Client: My target is xanthine phosphoribosyltransferase from the Terrabacteria group: MEKLRKKILEEGMALNKTVLKVDSFLNHGVDPKLMYEIGTYFKNYYKDKGITKVFTIESSGIAPAVMTAMQMDLQMVTLKKQTSKILKGEVYQTTVHSFTKGLDYELTLSKKYINENDNILIIDDFLANGEAALGAARLVEASGAKVGGIGIVIEKSFQPGRDMLVEKGYDVYSLARIKKLDKDLIEFVEE
My starting nanobody is: QVKLEESGGGLVQAGGSLRLSCAASGSTDSIIIMGWFRQAPGKEREFVADINIKTGRTYYADSVKGRFTIYRDNYKNTVYLQMNSLKPEDTAVYYCNAWVLGSPRAYWGQGTQVTVSS

This is the structural model for those sequences.
């Protein structure tokens, strides 16, 4: 998606070899027209794959996910981050490690929003180490539903997350794939 | 809290068959997927097959489709890998793995050697 690559080059801040800030259009400020266009790319890729619901992880994944779900005419469900385990049987929960915060959290899904006949498209803003996306996939698998795809706005292809998801047989579609970061340097994967 | 124990590896001639077993013990109620990976000398570990414990849905690597079958037993804590039409390229250490809801990381067995002679 060339418009997204251009936006990343113009407004993204590469701080070091691992950190890209996109706060102006994705993570804090949100460019709604760009989010709509992102949703169109995911819709066009996934439209014939039998997707029944769109899942995303709160909070920064919501904007691209809701635009995708709206255009696919599907319900969107947000997976919640919680600090403690819920022992009652009304939720699916899985522990996820946040490398940026150095803490574990409980990714949580109410059982009423999924059943074994669902085919889930997971949408997230970033893919880096893959812990959040793998956690979302674990929740879907625990319900007996299918993971129909994993759509990523920005992929750090130099980190292990993509390989871990593809190794599990998941269909990973990323709109901007970053080959390398350094201070003031952003290189994209050539297609 | 989950321990995985593989068995059934060994030496077999090309075209032969083996059945691997992986028994899970400990806190097994939260296991959602069990599966097999393999690692040949000097190569990266690669996915072979897995099974969703609740639904019985299976996935296979393209390299083993039609030759390998993963299945679970009635105990729900053991999975098997039936390996048919074995090739020398299937020679590797085979690792059992389990996804659990309560852990950010999969559990791994210690591995069992499979050697396919020509």
């Amino acid at each position: 998606m060339e418009k997204l690559r251009k936006k990343i080059l113009e407004e993204g801040m590469a701080l070091n070899k691992t950190v890209l800030k996109v706060d102006s259009f994705l993570n804090h400020g949100v460019d709604p027209k760009l989010m709509y266009e992102i949703g169109t790319y995911f819709k066009n890729y996934y439209k014939d794959k039998g997707i029944t619901k769109v899942f995303t992880i709160e909070s920064s994944g919501i904007a691209p996910a809701v635009m995708t779900a709206m255009q696919m005419d599907l319900q969107m469900v947000t997976l919640k981050k919680q600090t403690s385990k819920i022992l009652k049987g009304e939720v699916y929960q899985t522990t996820v490690h946040s490398f940026t915060k150095g803490l574990d959290y409980e990714l949580t899904l109410s059982k009423k929003y999924i059943n074994e006949n669902d085919n889930i498209l997971i949408i997230d803003d970033f893919l880096a180490n893959g812990e959040a996306a793998l956690g979302a996939a674990r929740l879907v698998e625990a319900s007996g539903a299918k993971v129909g795809g994993i759509g990523i706005v920005i992929e750090k292809s130099f980190q292990p997350g993509r390989d871990m998801l593809v190794e599990k047989g998941y269909d990973v579609y990323s709109l901007a794939r970053i080959k390398k970061l350094d201070k003031d340097l952003i290189e994209f994967v050539e297609e | 809290q989950v321990k995985l124990e593989e068995s059934g590896g060994g030496l077999v001639q090309a075209g032969g068959s083996l059945r691997l077993s992986c028994a899970a013990s400990g806190s097994t109620d939260s296991i959602i997927i069990m599966g097999w990976f393999r690692q040949a000398p000097g190569k990266e570990r690669e996915f072979v097959a897995d099974i969703n414990i609740k639904t019985g849905r299976t996935y296979y690597a393209d390299s083993v489709k039609g030759r390998f079958t993963i299945y679970r037993d009635n105990y729900k804590n053991t999975v098997y890998l039936q390996m048919n039409s074995l090739k020398p390229e299937d020679t590797a250490v085979y690792y059992c793995n389990a996804w659990v809801l309560g852990s950010p990381r999969a559990y791994w067995g210690q591995g069992t050697q499979v050697t396919v002679s020509s």
Where does it sit?

Consultant: It is modelled against the target's helical residues L134 to S143 and M164 to K168, with CDR3 reaching the strand around T95. Numbering runs sequentially along each chain. All structures and binding changes here are computed, not measured.

Client: Can I order G102->D + R105->F without worrying about losing binding?

Consultant: Yes, predicted binding improves. In CDR3, G102's backbone hydrogen bond to target T95 gives way to an aspartate that only grazes the target. F105 rests against target H97, where arginine had no steady partner. That packing may help, but the trial cannot separate the substitutions. Both enter the incumbent, the best design so far.

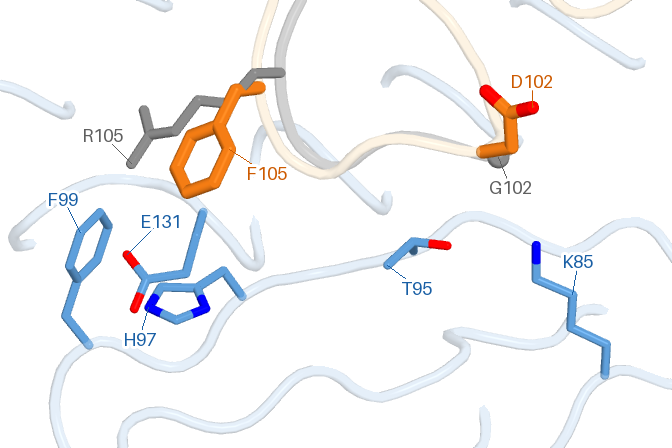
G102->D + R105->F near target K85, T95 and H97, with old side chains gray, new ones orange and target residues blue. These views use one predicted model apiece and draw its polar contacts as dashes; the text goes by what most predictions agree on, which may be fewer bonds.

Client: Is the interaction likely to be reinforced by N52->I?

Consultant: No, it is likely badly undermined, and no reliable pose emerges. N52 in CDR2 hydrogen-bonds to both the backbone and side chain of target E141. Isoleucine's side chain can do neither, which this design apparently cannot afford.

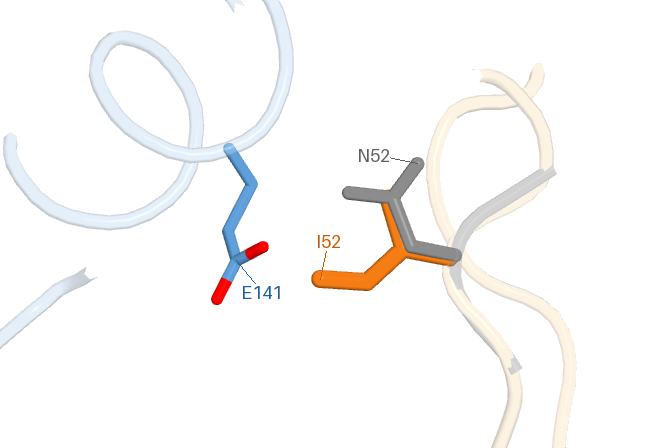
N52->I beside target E141, overlaid on the incumbent's pose.

Client: Which way does binding move with P104->V?

Consultant: Sharply downward in the prediction, with the pose left uncertain. This CDR3 proline lies against target T95, V96 and H97. Valine is also nonpolar, so the ring's shape or its restraint on the loop probably matters.

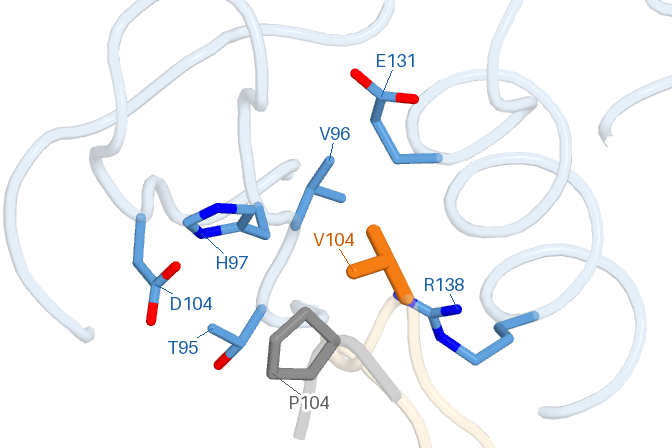
P104->V near target T95, V96 and H97, overlaid on the incumbent's pose.

Client: Would D50->Y + N52->F bind better or worse than the incumbent?

Consultant: Far worse, by prediction, with no dependable placement. CDR2 gives up D50's salt bridge to target K168 and N52's hydrogen bonds to target E141. Either loss, or the bulk of two rings, could be responsible.

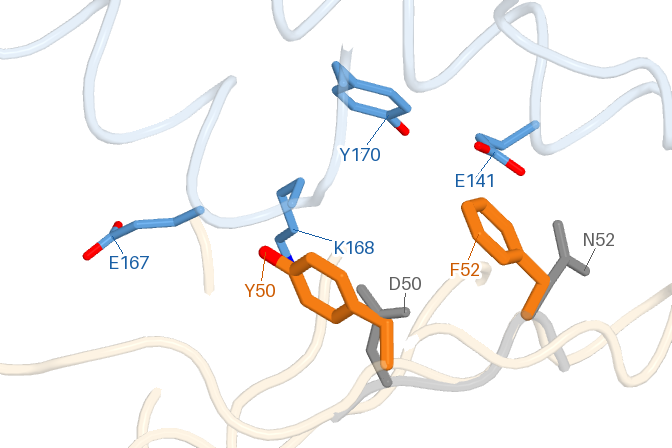
D50->Y + N52->F near target E141 and K168, overlaid on the incumbent's pose.

Client: Can I order I32->Y + F105->V without risking binding?

Consultant: No, expect a large drop, and the pose is unresolved. I32 in CDR1 nestles against target R138 and A142, while F105 meets target H97. Tyrosine may crowd the first spot, or valine may fall short of the second.

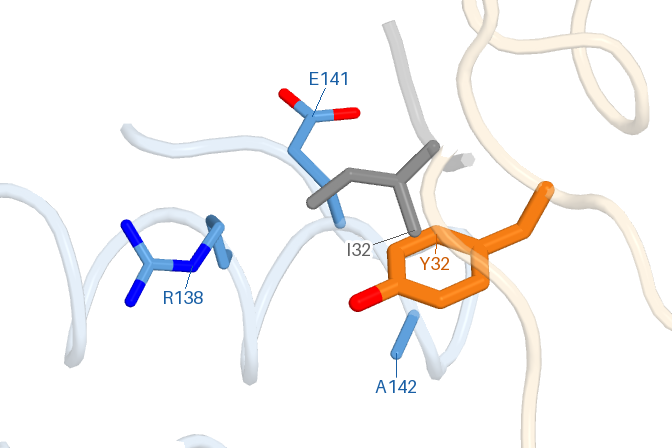
I32->Y near target R138, E141 and A142.

Client: Is I32->S likely to strengthen the interaction?

Consultant: No, it likely weakens greatly, without a credible pose. Small, polar serine presumably cannot replace isoleucine's nonpolar contact with target R138 and A142.

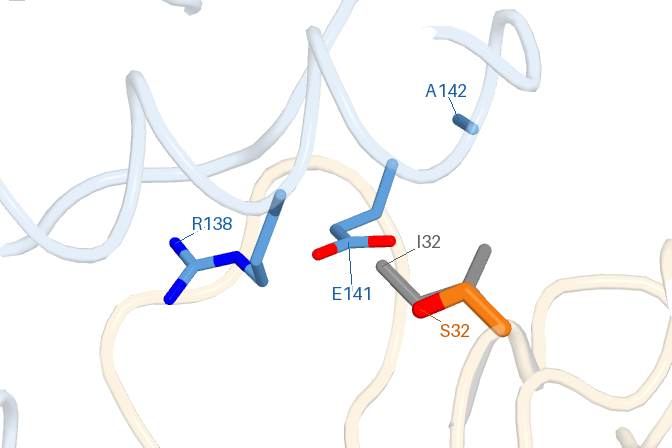
I32->S near target R138 and A142, overlaid on the incumbent's pose.

Client: What direction does binding take with K54->D + P104->H?

Consultant: Steeply downward, as modelled, and the pose is unclear. K54 in CDR2 hydrogen-bonds to target A142's backbone, and aspartate shortens it and reverses its charge. Histidine removes the proline ring from the target strand. Valine's result there suggests this could be enough, so K54->D cannot be judged separately.

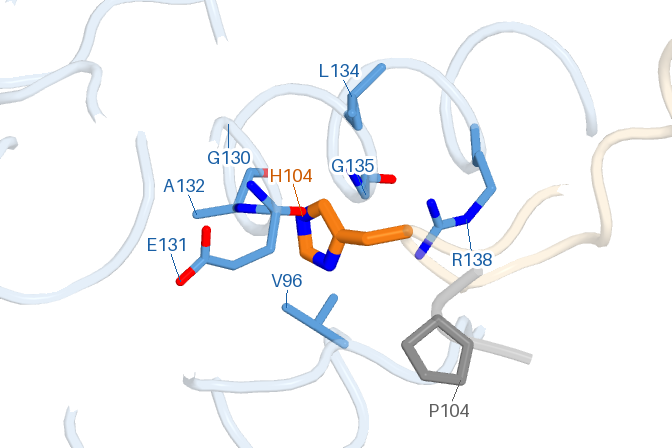
P104->H near target V96, E131 and R138, overlaid on the incumbent's pose.

Client: Would S103->T do better or worse than the incumbent?

Consultant: Much worse in the prediction, with no trustworthy pose. S103 in CDR3 only brushes target T95 and R138, so its contacts do not explain why an extra methyl costs so much.

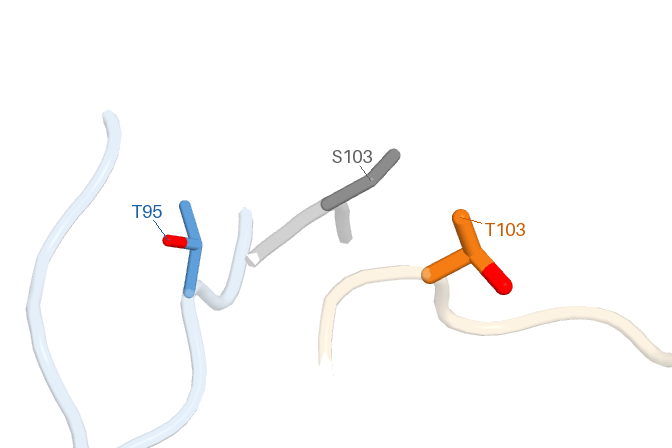
S103->T beside target T95.

Client: Can I order N97->E without losing binding?

Consultant: Yes, predicted binding improves. At the base of CDR3, asparagine's hydrogen bond to target K168 becomes a salt bridge. That lysine already pairs with binder D50, and a second acid seems to suit it. Binder K54 also picks up contact with target S143. E97 joins the incumbent.

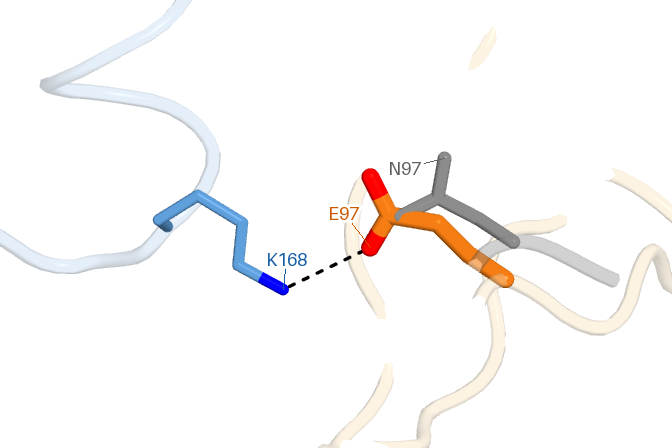
N97->E beside target K168.

Client: Is the interaction likely to be reinforced by P104->N?

Consultant: No, likely undermined. Asparagine only skims the target strand that proline sat against. Binder L101 gains contact with target Q93 but loses its backbone bond to target T95, and binder F105 leaves target H97. Proline may therefore position its neighbors too.

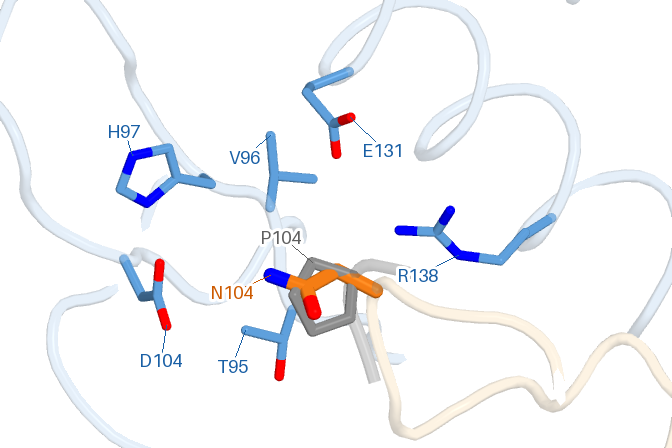
P104->N near target T95, V96 and H97.

Client: Which way does binding go with P104->S?

Consultant: Downward, by prediction. Serine still lies against target T95 and V96, but both it and binder F105 lose target H97. This again suggests that proline holds the loop in a useful shape.

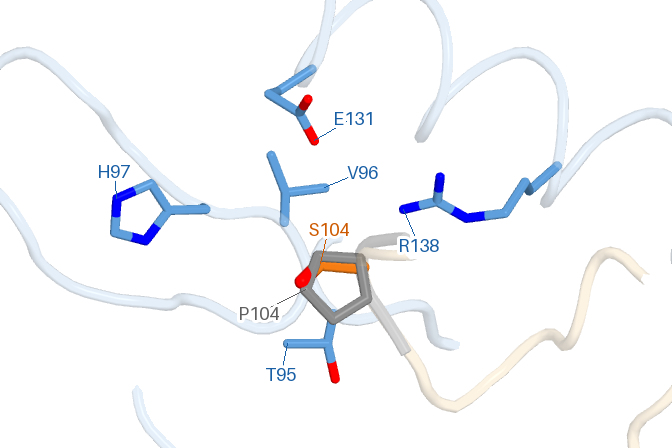
P104->S near target T95, V96 and H97.

Client: Would W99->Y bind better or worse than the incumbent?

Consultant: Far worse, as computed, with no convincing pose. W99 in CDR3 spans target L134, R138, K168 and Y170. Tyrosine is aromatic too, but its smaller, single ring probably cannot cover that patch the same way.

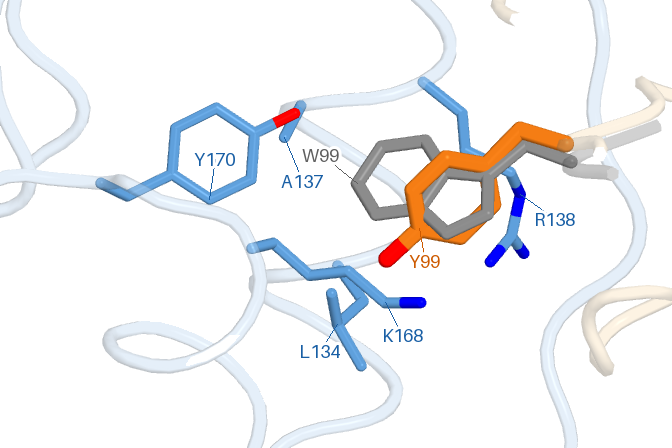
W99->Y among target L134, R138, K168 and Y170.

Client: Can I order L101->R + F105->L without worrying about binding?

Consultant: No, predicted binding falls heavily and the pose is uncertain. L101 makes backbone hydrogen bonds to target T94 and T95 and leans on target R138 and A142. Arginine would put like charges together there, while leucine removes F105's ring from target H97 and F99. Either could be the cause.

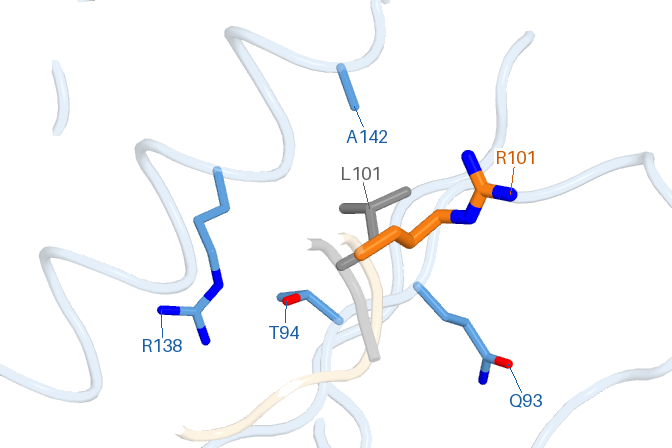
L101->R near target T94, R138 and A142, overlaid on the incumbent's pose.

Client: Is I33->Y likely to reinforce the interaction?

Consultant: Yes, it is likely reinforced. In CDR1, isoleucine touches just target E141. Tyrosine also reaches target L134, R138, K168 and Y170, and hydrogen-bonds to Y170. The broader coverage seems to outweigh losses nearby, including binder N52's bond to the backbone of target E141. Y33 is carried forward.

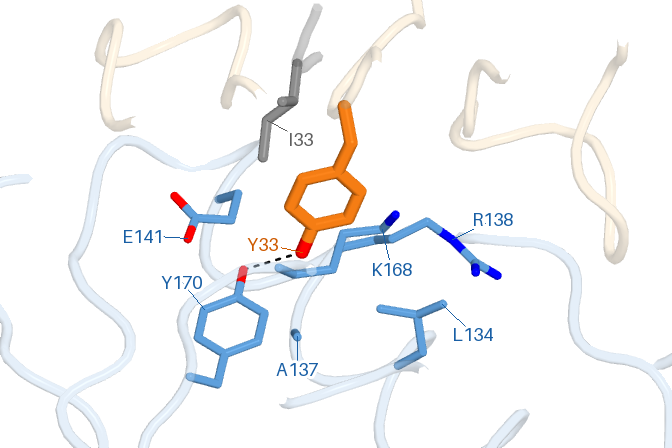
I33->Y among target L134, R138, E141, K168 and Y170.

Client: In which direction does N52->I + Y59->F move binding?

Consultant: Upward, in the prediction, so both are kept. In CDR2, I52 rests against target E141 in place of asparagine's remaining hydrogen bond. F59, lacking the hydroxyl, keeps target E167 and G169 and exchanges V166 for K168.

N52->I alone fares very badly in the earlier design. With Y33 present, asparagine has already lost one bond and perhaps has less to give up. E97 and F59 also differ from that trial, so neither the cause nor the credit is isolated.

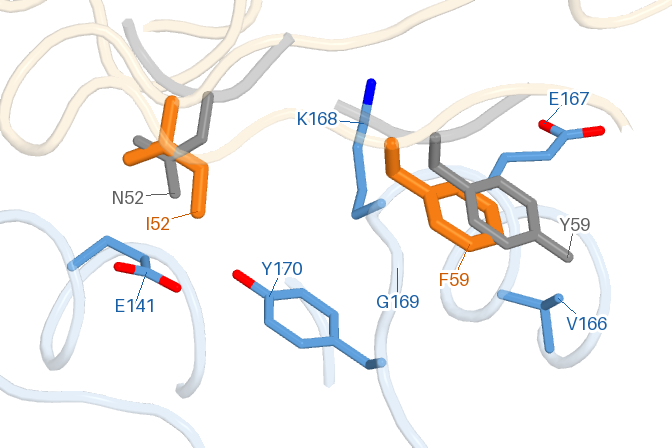
N52->I + Y59->F near target E141, E167, K168 and G169.

Client: Which design comes out best overall?

Consultant: The one carrying I33->Y + N52->I + Y59->F + N97->E + G102->D + R105->F. It is predicted to bind far better than the start, with a confidently modelled interface: QVKLEESGGGLVQAGGSLRLSCAASGSTDSIIYMGWFRQAPGKEREFVADIIIKTGRTFYADSVKGRFTIYRDNYKNTVYLQMNSLKPEDTAVYYCEAWVLDSPFAYWGQGTQVTVSS

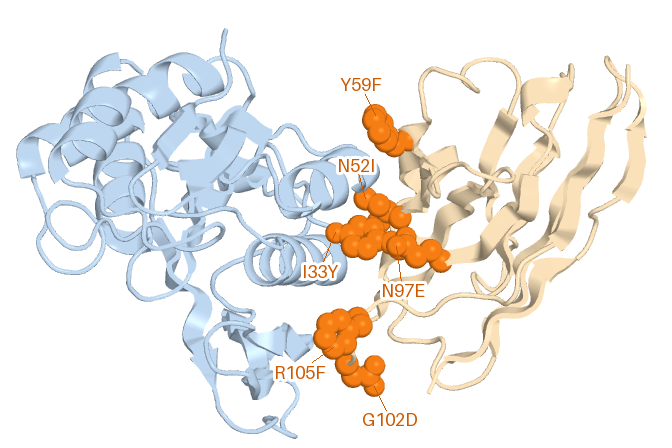
The whole final complex, with the target pale blue, the binder pale orange and side chains that differ from the start as orange spheres.

Client: So what does this target want from a binder?

Consultant: The predictions favor large aromatics over the target's helices around L134, supplied by binder Y33 and W99, with Y33's hydroxyl reaching target Y170. They favor acids at binder 50 and 97 around target K168. Binder R57, never varied, pairs with target E141.

Near target R138 and A142, the favored design keeps nonpolar I32 and L101. Along the target strand, it uses L101's backbone, proline at 104 and a ring at 105, though L101 and F105 are only changed in pairs.

The predictions argue against replacing binder P104, shrinking W99, putting serine at 32 or swapping S103 for threonine. Position 52 depends on context: isoleucine is favored only in the design that also has Y33, F59 and E97.